Interviewer: The target is a DUF4327 domain-containing protein from Gloeobacterales: MVQAVRFSMDSLRREVRYRLESGNVLRSQPVAVLSKFYAPEEWCSLVEQLELLDIRLHDRLGELLGREEWPND

The starting antibody Fv, numbered sequentially along each chain, is: VH: EVQLVQSGAEVKKPGASVKVSCKASGYNIELLPMHWVRQAPGQGLEWIGGILLMFDKRKYRRKFQGRVTMTADTSTSTVYMELSSLRSEDTAVYYCTRMSYSYLLPRFDYWGQGTLVTVSS VL: DVQVTQSPSSLSASVGDRVTITCRSSQSVNSSNRRTSLSWYLHKPGKAPQLLIYGISNRASGVPDRFSGSGSGTDFTLTISSLQPEDFATYYCLQSSIWSNTFGQGTKVEIK

This is the structural model for those sequences.
Amino acid sequence: MVQAVRFSMDSLRREVRYRLESGNVLRSQPVAVLSKFYAPEEWCSLVEQLELLDIRLHDRLGELLGREEWPND
Amino acid sequence: EVQLVQSGAEVKKPGASVKVSCKASGYNIELLPMHWVRQAPGQGLEWIGGILLMFDKRKYRRKFQGRVTMTADTSTSTVYMELSSLRSEDTAVYYCTRMSYSYLLPRFDYWGQGTLVTVSS
Amino acid sequence: DVQVTQSPSSLSASVGDRVTITCRSSQSVNSSNRRTSLSWYLHKPGKAPQLLIYGISNRASGVPDRFSGSGSGTDFTLTISSLQPEDFATYYCLQSSIWSNTFGQGTKVEIK
């Protein structure tokens, strides 16, 4: 990799959708379970972005997908 | 808004141990590595090791392996570095520093004020 | 083990001079699977080190634009385009990853 790519909310949501569809995670699980799918460096970089977006590691994964849109409920 | 505040200067005899504290505010110490760097008089900066709490991982530079231990107390947001079997060449200013990974470009973005440890007989 | 060598070990320069400091690493910075980076720090006696440049060429927040970084592979350069009185300090390059961090031996910049 010539230059590190900035993680985006869209790429995170795509990863979460992939893991949900694959059965690797559940919507009820905390965001923190995603850590097992990343190298430590990648996870640290993602966590810095999550803090900027006020997303906490104990939030439910399903809530993360809802954050791409304002709440419909 | 991130701030790292270290414990005060220490004077130790050879063979003793020292435990330096680094209290963090403005971020969660579980999420990013905390590292320790020292500078002996007339010498350059030297990396000692680091701790990343969320993976329960510690890594030390080989020359310090067996003499250094890094721990933390999340309830007080404090990281500790303990160096044992002190020698005169361990006299140095010890810094804690946080490693940022924004953009996958690791760097030490925040530093404590430093703690002078003097080892003299 | 990564070895990092800076050149020169010290230099004297006048205010307004262009200063160039080089850093050579025994391992390439952009190795895949390592997540490694090259950064530069300023260190004055009695103060904590200060991040100047990260990821080879990115200035940290608040760092004046007279500071620039460049390089690739194993060879890197910090340039101060017009030296100011406050730039008297020792400069360090760092090759870093999450678990392996090696500083250069430092370059002392003295104003004459």
């Amino acid at each position: 990799m010539v230059q590190a790519v900035r993680f985006s909310m869209d790429s995170l949501r795509r990863e979460v959708r992939y893991r949900l569809e694959s059965g690797n995670v559940l919507r009820s699980q905390p965001v923190a379970v995603l850590s097992k799918f990343y190298a430590p460096e990648e996870w640290c970089s993602l966590v810095e972005q999550l803090e900027l977006l006020d997303i906490r590691l104990h939030d439910r994964l399903g809530e993360l997908l809802g954050r791409e849109e304002w709440p419909n409920d | 808004e991130v701030q790292l505040v270290q414990s005060g200067a220490e004077v130790k005899k050879p063979g003793a141990s020292v435990k330096v504290s680094c209290k963090a505010s403005g971020y969660n110490i579980e999420l990013l590595p905390m590292h320790w760097v020292r500078q002996a008089p007339g010498q350059g900066l030297e990396w000692i090791g680091g701790i990343l709490l969320m993976f329960d991982k510690r890594k030390y530079r080989r020359k310090f392996q067996g003499r250094v231990t890094m721990t933390a107390d999340t309830s007080t947001s404090t990281v500790y570095m303990e160096l044992s079997s002190l020698r005169s060449e361990d006299t140095a200013v010890y810094y804690c520093t946080r490693m940022s990974y924004s953009y996958l470009l690791p760097r030490f973005d925040y530093w404590g004020q430093g703690t002078l440890v003097t080892v003299s007989s | 083990d990564v070895q990092v060598t800076q050149s020169p070990s010290s230099l004297s320069a006048s205010v307004g001079d262009r200063v160039t400091i080089t850093c050579r690493s025994s391992q390439s910075v952009n190795s895949s699977n390592r997540r490694t980076s090259l950064s530069w720090y300023l260190h004055k006696p009695g103060k904590a080190p200060q991040l100047l440049i990260y990821g080879i060429s990115n200035r940290a927040s608040g760092v004046p634009d007279r500071f620039s970084g460049s390089g690739s592979g194993t060879d890197f350069t910090l340039t101060i385009s017009s030296l100011q009185p406050e730039d008297f300090a020792t400069y360090y390059c760092l090759q870093s990853s999450i678990w392996s961090n090696t500083f250069g031996q430092g370059t002392k910049v003295e104003i004459k």

Designer: Every structure and binding outcome here is a computed prediction, not a measurement.

Interviewer: The first swap is heavy M54F. The starting design has no reliable pose, so heavy Met54 has no clear partners. Is affinity likely to rise or fall?

Designer: It is predicted to rise, and this variant becomes the current lead. Heavy Phe54 rests against target Ser35, Trp43 and Leu57, a largely nonpolar patch where a flat ring may provide an anchor.

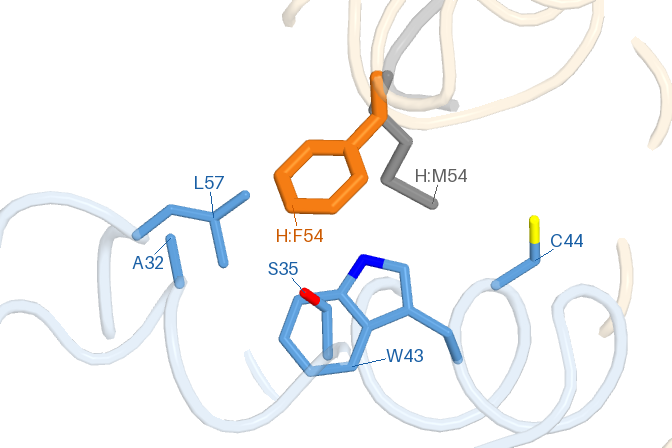
Heavy M54F, with the old side chain gray, the new one orange, and target residues including Ser35, Trp43 and Leu57 blue. The close-ups each come from a single predicted structure, whose polar contacts are dashed; only those that persist from model to model count as bonds in the text.

Interviewer: Would heavy F54L, putting leucine on that patch, be preferred over the current lead?

Designer: No, predicted binding is far worse, and the pose becomes uncertain. Hydrophobicity alone seems insufficient, since neither leucine nor methionine stands in for the ring.

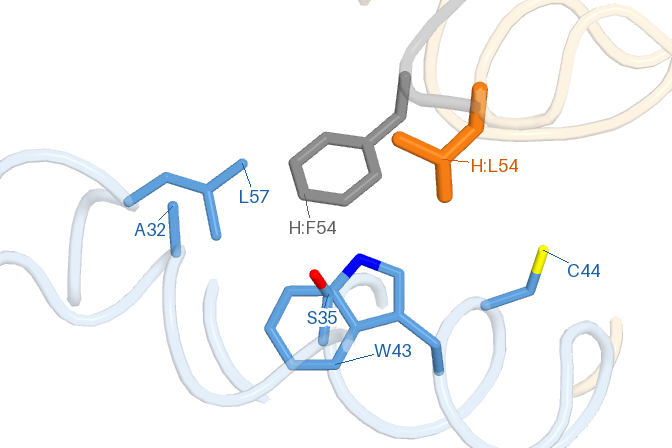
Heavy F54L beside target Ser35, Trp43 and Leu57.

Interviewer: Heavy Leu104 lies against target Glu41, Glu42 and Ser45. Would L104H hurt the grip?

Designer: Yes, it is expected to weaken it. Histidine keeps only Ser45 of those partners, and heavy Ser102 loses a hydrogen bond to target Glu48. Leucine probably covers the glutamates' carbon stems better.

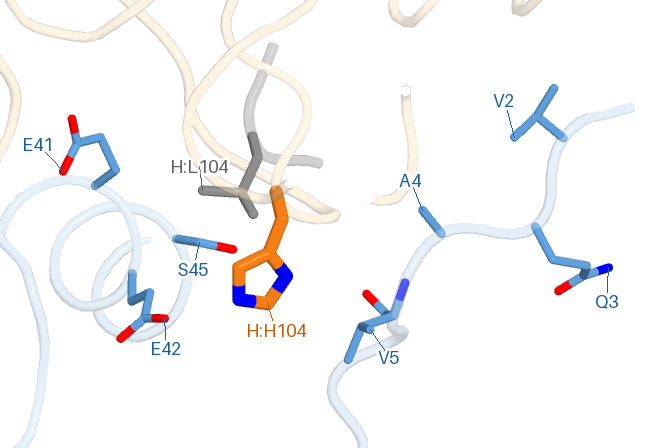
Heavy L104H with target Glu41, Glu42 and Ser45.

Interviewer: Heavy F54Y adds a hydroxyl to the ring touching target Ser35, Trp43 and Leu57. Is binding preserved, improved or reduced?

Designer: Preserved, in the prediction. Tyrosine meets the same residues, suggesting that the aromatic ring is what counts. The current lead keeps phenylalanine.

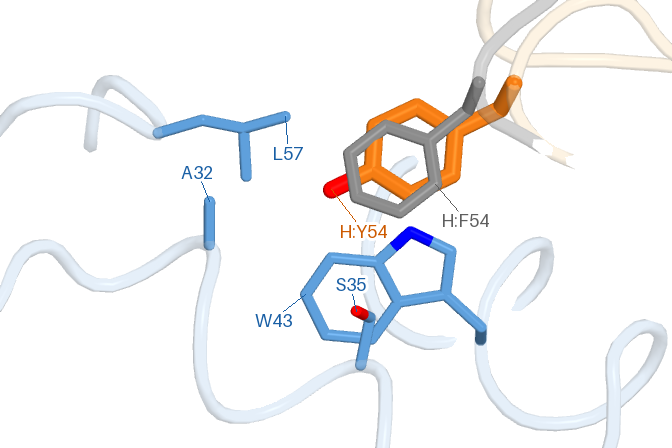
Heavy F54Y with target Ser35, Trp43 and Leu57.

Interviewer: Heavy Tyr103 leans on target Ala4. How does binding shift, if at all, with Y103S?

Designer: Modelled binding holds level. Serine only grazes target Ala4, Val5 and Ser45, so this ring seems to contribute little. The hydrogen bond from heavy Ser102 to target Glu48 goes again, without evident cost.

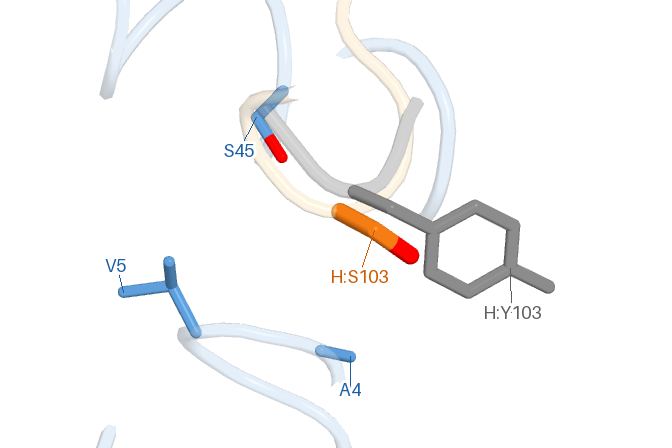
Heavy Y103S near target Ala4, Val5 and Ser45.

Interviewer: Light Ser57 just brushes target Met1. Is S57K likely to gain or lose affinity?

Designer: Neither, by the prediction. Lysine finds no lasting partner, probably because it sits at the fringe of the interface.

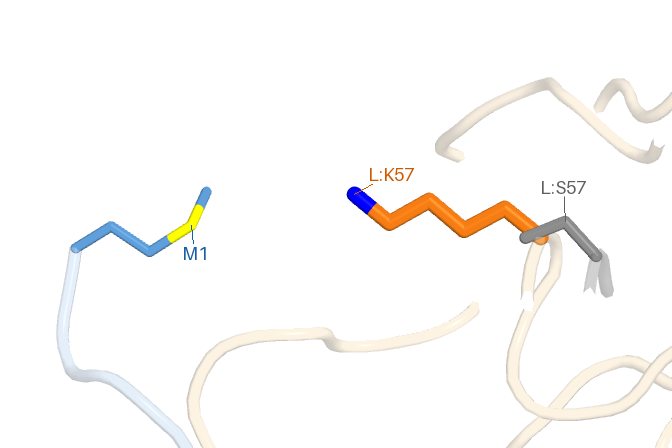
Light S57K with target Met1.

Interviewer: Heavy Ser100 hydrogen-bonds to target Glu48. Would S100K be preferred?

Designer: No, the current lead is predicted to bind better. Lysine forms a salt bridge with that glutamate, but heavy Tyr101 loses its packing against target Ser45. Fitting in the long side chain may cost the loop more than the charge pair returns.

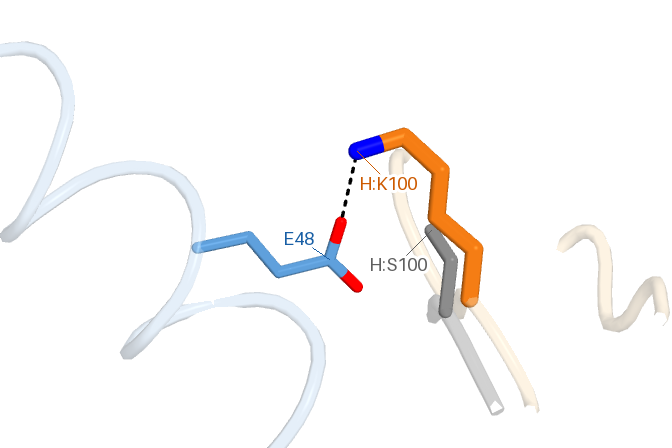
Heavy S100K with target Glu48.

Interviewer: Would heavy Y103N, replacing the ring on target Ala4 with an amide, loosen the hold?

Designer: No, computed binding stays steady. Like serine, asparagine skims target Ala4, Val5 and Ser45, which points to a tolerant position.

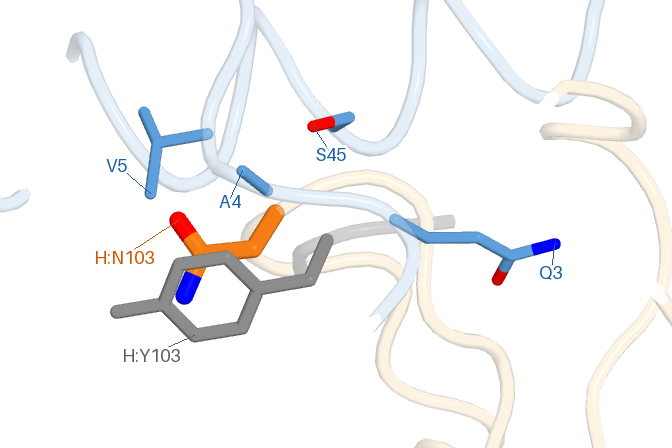
Heavy Y103N near target Ala4, Val5 and Ser45.

Interviewer: Light Asn58 sits against target Met1. What becomes of binding after N58Y?

Designer: It is predicted to be preserved. Tyrosine makes no consistent contact, so touching that end of the target appears dispensable.

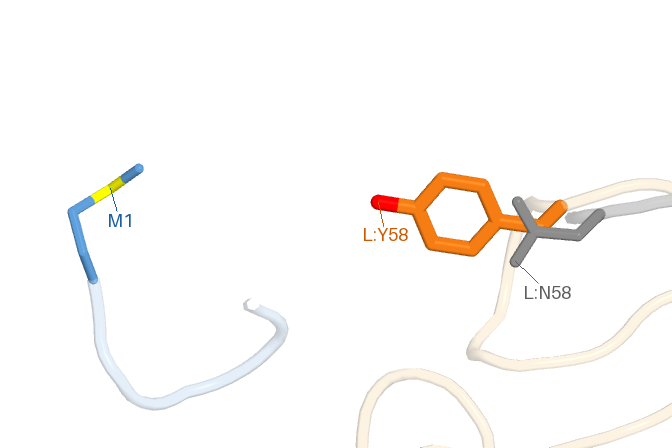
Light N58Y with target Met1.

Interviewer: Does binding shift with heavy Y103V, where valine replaces the tyrosine on target Ala4?

Designer: No real shift is predicted. Valine keeps that contact yet fares like serine and asparagine, so the contact probably matters little. Tyrosine stays.

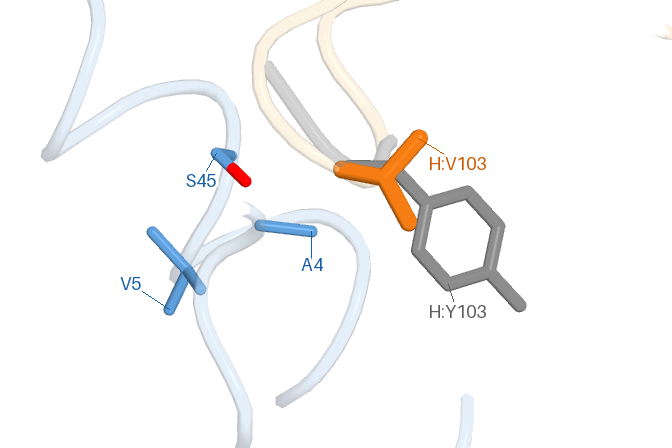
Heavy Y103V beside target Ala4, Val5 and Ser45.

Interviewer: Heavy F54R puts a charge where the ring meets target Ser35, Trp43 and Leu57. Is affinity likely gained or lost?

Designer: The prediction is a loss. Arginine only brushes those residues and target Ala32, while heavy Leu104 comes off target Glu42. A flexible, charged side chain presumably covers this patch less well than a ring.

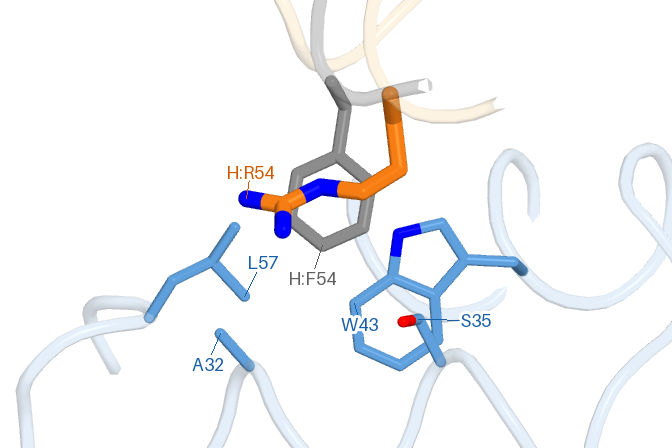
Heavy F54R with target Ala32, Ser35, Trp43 and Leu57.

Interviewer: Heavy Ser102 hydrogen-bonds to target Glu48 through both backbone and side chain. Would S102L be preferred over the current lead?

Designer: Yes, it is predicted to bind far better and becomes the current lead. Leucine keeps the backbone bond and settles against target Glu48, Gln49 and Leu52. Heavy Tyr103 now reaches target Gln49, and the backbone of heavy Leu104 bonds to target Ser45. Burying more of the helix probably outweighs the lost hydroxyl.

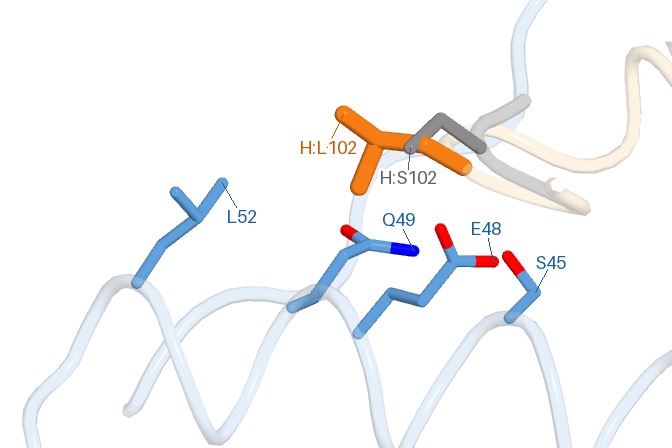
Heavy S102L with target Ser45, Glu48, Gln49 and Leu52.

Interviewer: Heavy S100G removes another hydroxyl bonded to target Glu48. Would that hurt?

Designer: No, binding is expected to hold. Glycine hardly reaches the glutamate, so the bond looks optional. Given the earlier lysine result, small size may matter more here. Serine is retained.

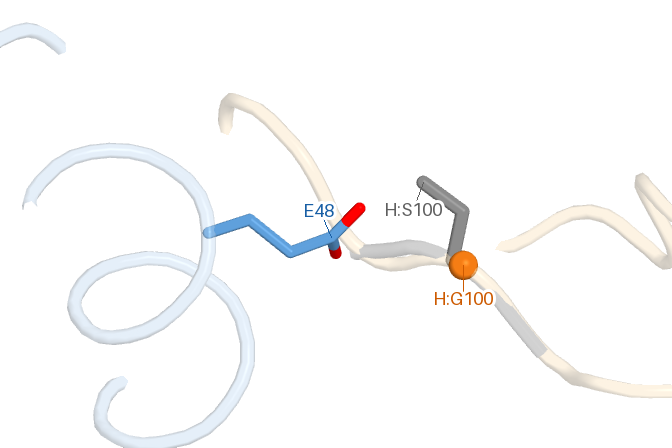
Heavy S100G with target Glu48.

Interviewer: Heavy Leu52 contacts target Cys44. Is binding preserved, improved or reduced following L52V?

Designer: Reduced, as modelled. Valine has no stable contact, and heavy Phe55 loses touch with target Ser35. Being one carbon shorter, valine probably cannot reach the cysteine.

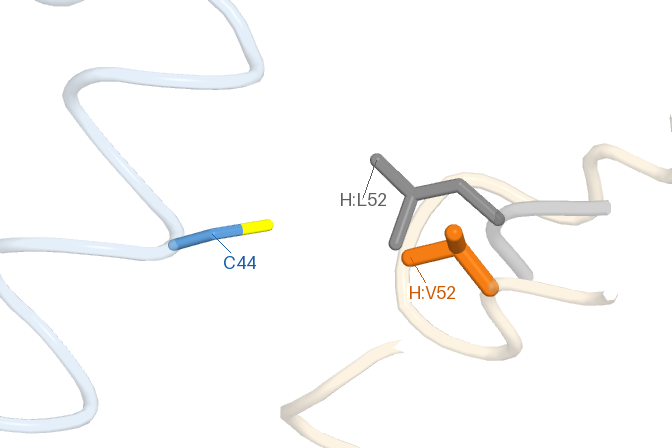
Heavy L52V with target Cys44.

Interviewer: In the current lead, heavy Tyr103 touches target Ala4, Val5, Arg6 and Gln49, and its backbone bonds to Val5 and Ser45. How does Y103N shift binding now?

Designer: Predicted binding is about the same, so tyrosine remains. Asparagine merely grazes target Ser45, but heavy Arg98 gains a salt bridge to target Glu48, and light Arg34 bonds to the backbone of target Gln3. Such adjustments may compensate.

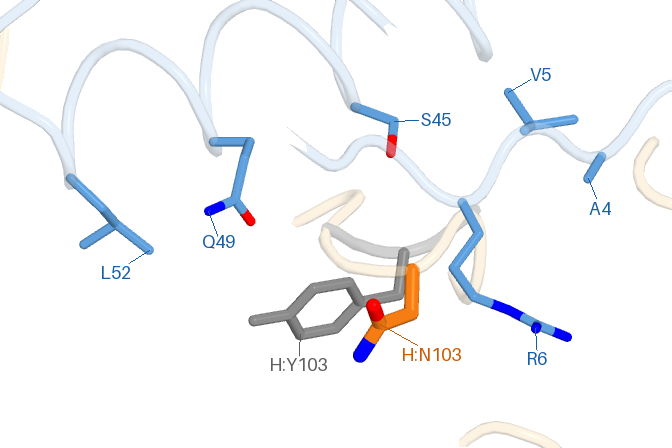
Heavy Y103N among target Ala4, Val5, Arg6, Ser45 and Gln49.

Interviewer: Heavy Tyr101 rests on target Glu41, Cys44 and Ser45, with backbone hydrogen bonds to Ser45 and Glu48. Is Y101H likely to gain or lose affinity?

Designer: A large loss is predicted. No dependable pose emerges, so contacts cannot explain it, though histidine may be too polar for this spot.

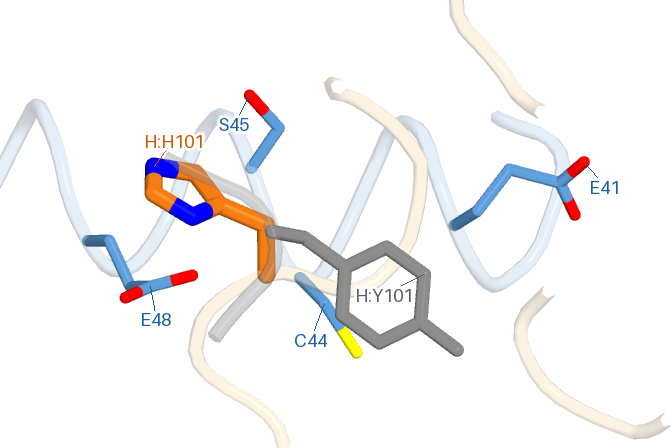
Heavy Y101H laid onto the earlier design's pose, with target Glu41, Cys44, Ser45 and Glu48.

Interviewer: Would heavy Y101L, replacing that same tyrosine, be preferred?

Designer: Yes, it binds better in the prediction and becomes the current lead. Leucine keeps both backbone bonds and the packing against target Glu41 and Cys44, while light Arg35 gains contact with target Glu42. The site seems to want nonpolar bulk, which leucine may fit in more comfortably than tyrosine.

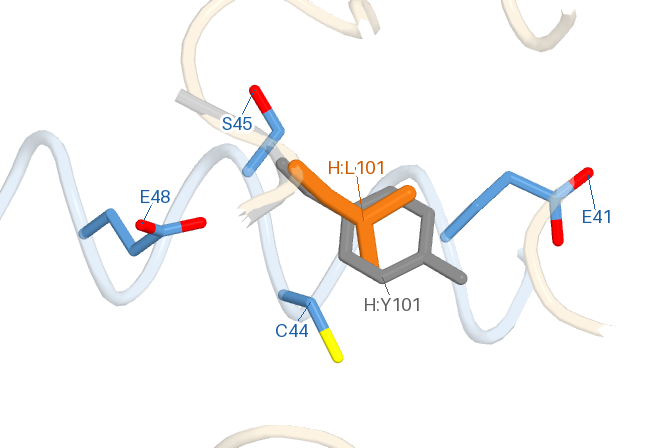
Heavy Y101L with target Glu41, Cys44, Ser45 and Glu48.

Interviewer: Heavy Leu31 lies against target Val47 and Leu57. Would L31Y weaken the grip?

Designer: No, it is expected to hold steady. Tyrosine covers the same pair, suggesting room for either side chain. Leucine stays.

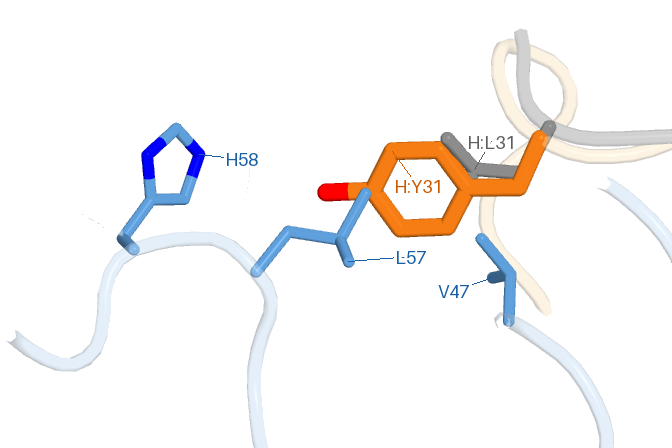
Heavy L31Y near target Val47, Leu57 and His58.

Interviewer: Which design ranks best overall?

Designer: The one carrying heavy M54F/Y101L/S102L, which has a confidently modelled interface and is predicted to bind far better than the start: VH: EVQLVQSGAEVKKPGASVKVSCKASGYNIELLPMHWVRQAPGQGLEWIGGILLFFDKRKYRRKFQGRVTMTADTSTSTVYMELSSLRSEDTAVYYCTRMSLLYLLPRFDYWGQGTLVTVSS VL: DVQVTQSPSSLSASVGDRVTITCRSSQSVNSSNRRTSLSWYLHKPGKAPQLLIYGISNRASGVPDRFSGSGSGTDFTLTISSLQPEDFATYYCLQSSIWSNTFGQGTKVEIK

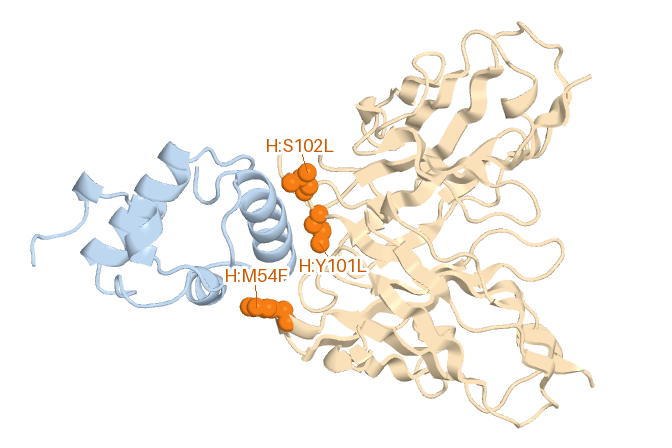
The whole final complex, with the target pale blue, the binder pale orange and the side chains of heavy M54F/Y101L/S102L as orange spheres.

Interviewer: What does this target want from a binder?

Designer: The predictions favor nonpolar cover over its helical surface from Pro40 to Leu52, despite the glutamates there. Leucines at heavy 101, 102 and 104 in CDR-H3 supply it, while their backbones hydrogen-bond to target Ser45 and Glu48. In CDR-H2, the preference is for phenylalanine or tyrosine at heavy 54, against target Ser35 and Trp43, and for leucine's reach at heavy 52, against target Cys44. Light Arg35 adds a salt bridge to target Glu42, though no variant tests its worth.

Heavy 100 is best kept small, while heavy 31 and 103 and light 57 and 58 tolerate the swaps tried. The predictions argue against histidine at heavy 101 or 104, a nonaromatic residue at heavy 54, a shorter one at heavy 52, and lysine at heavy 100, even with the salt bridge it brings.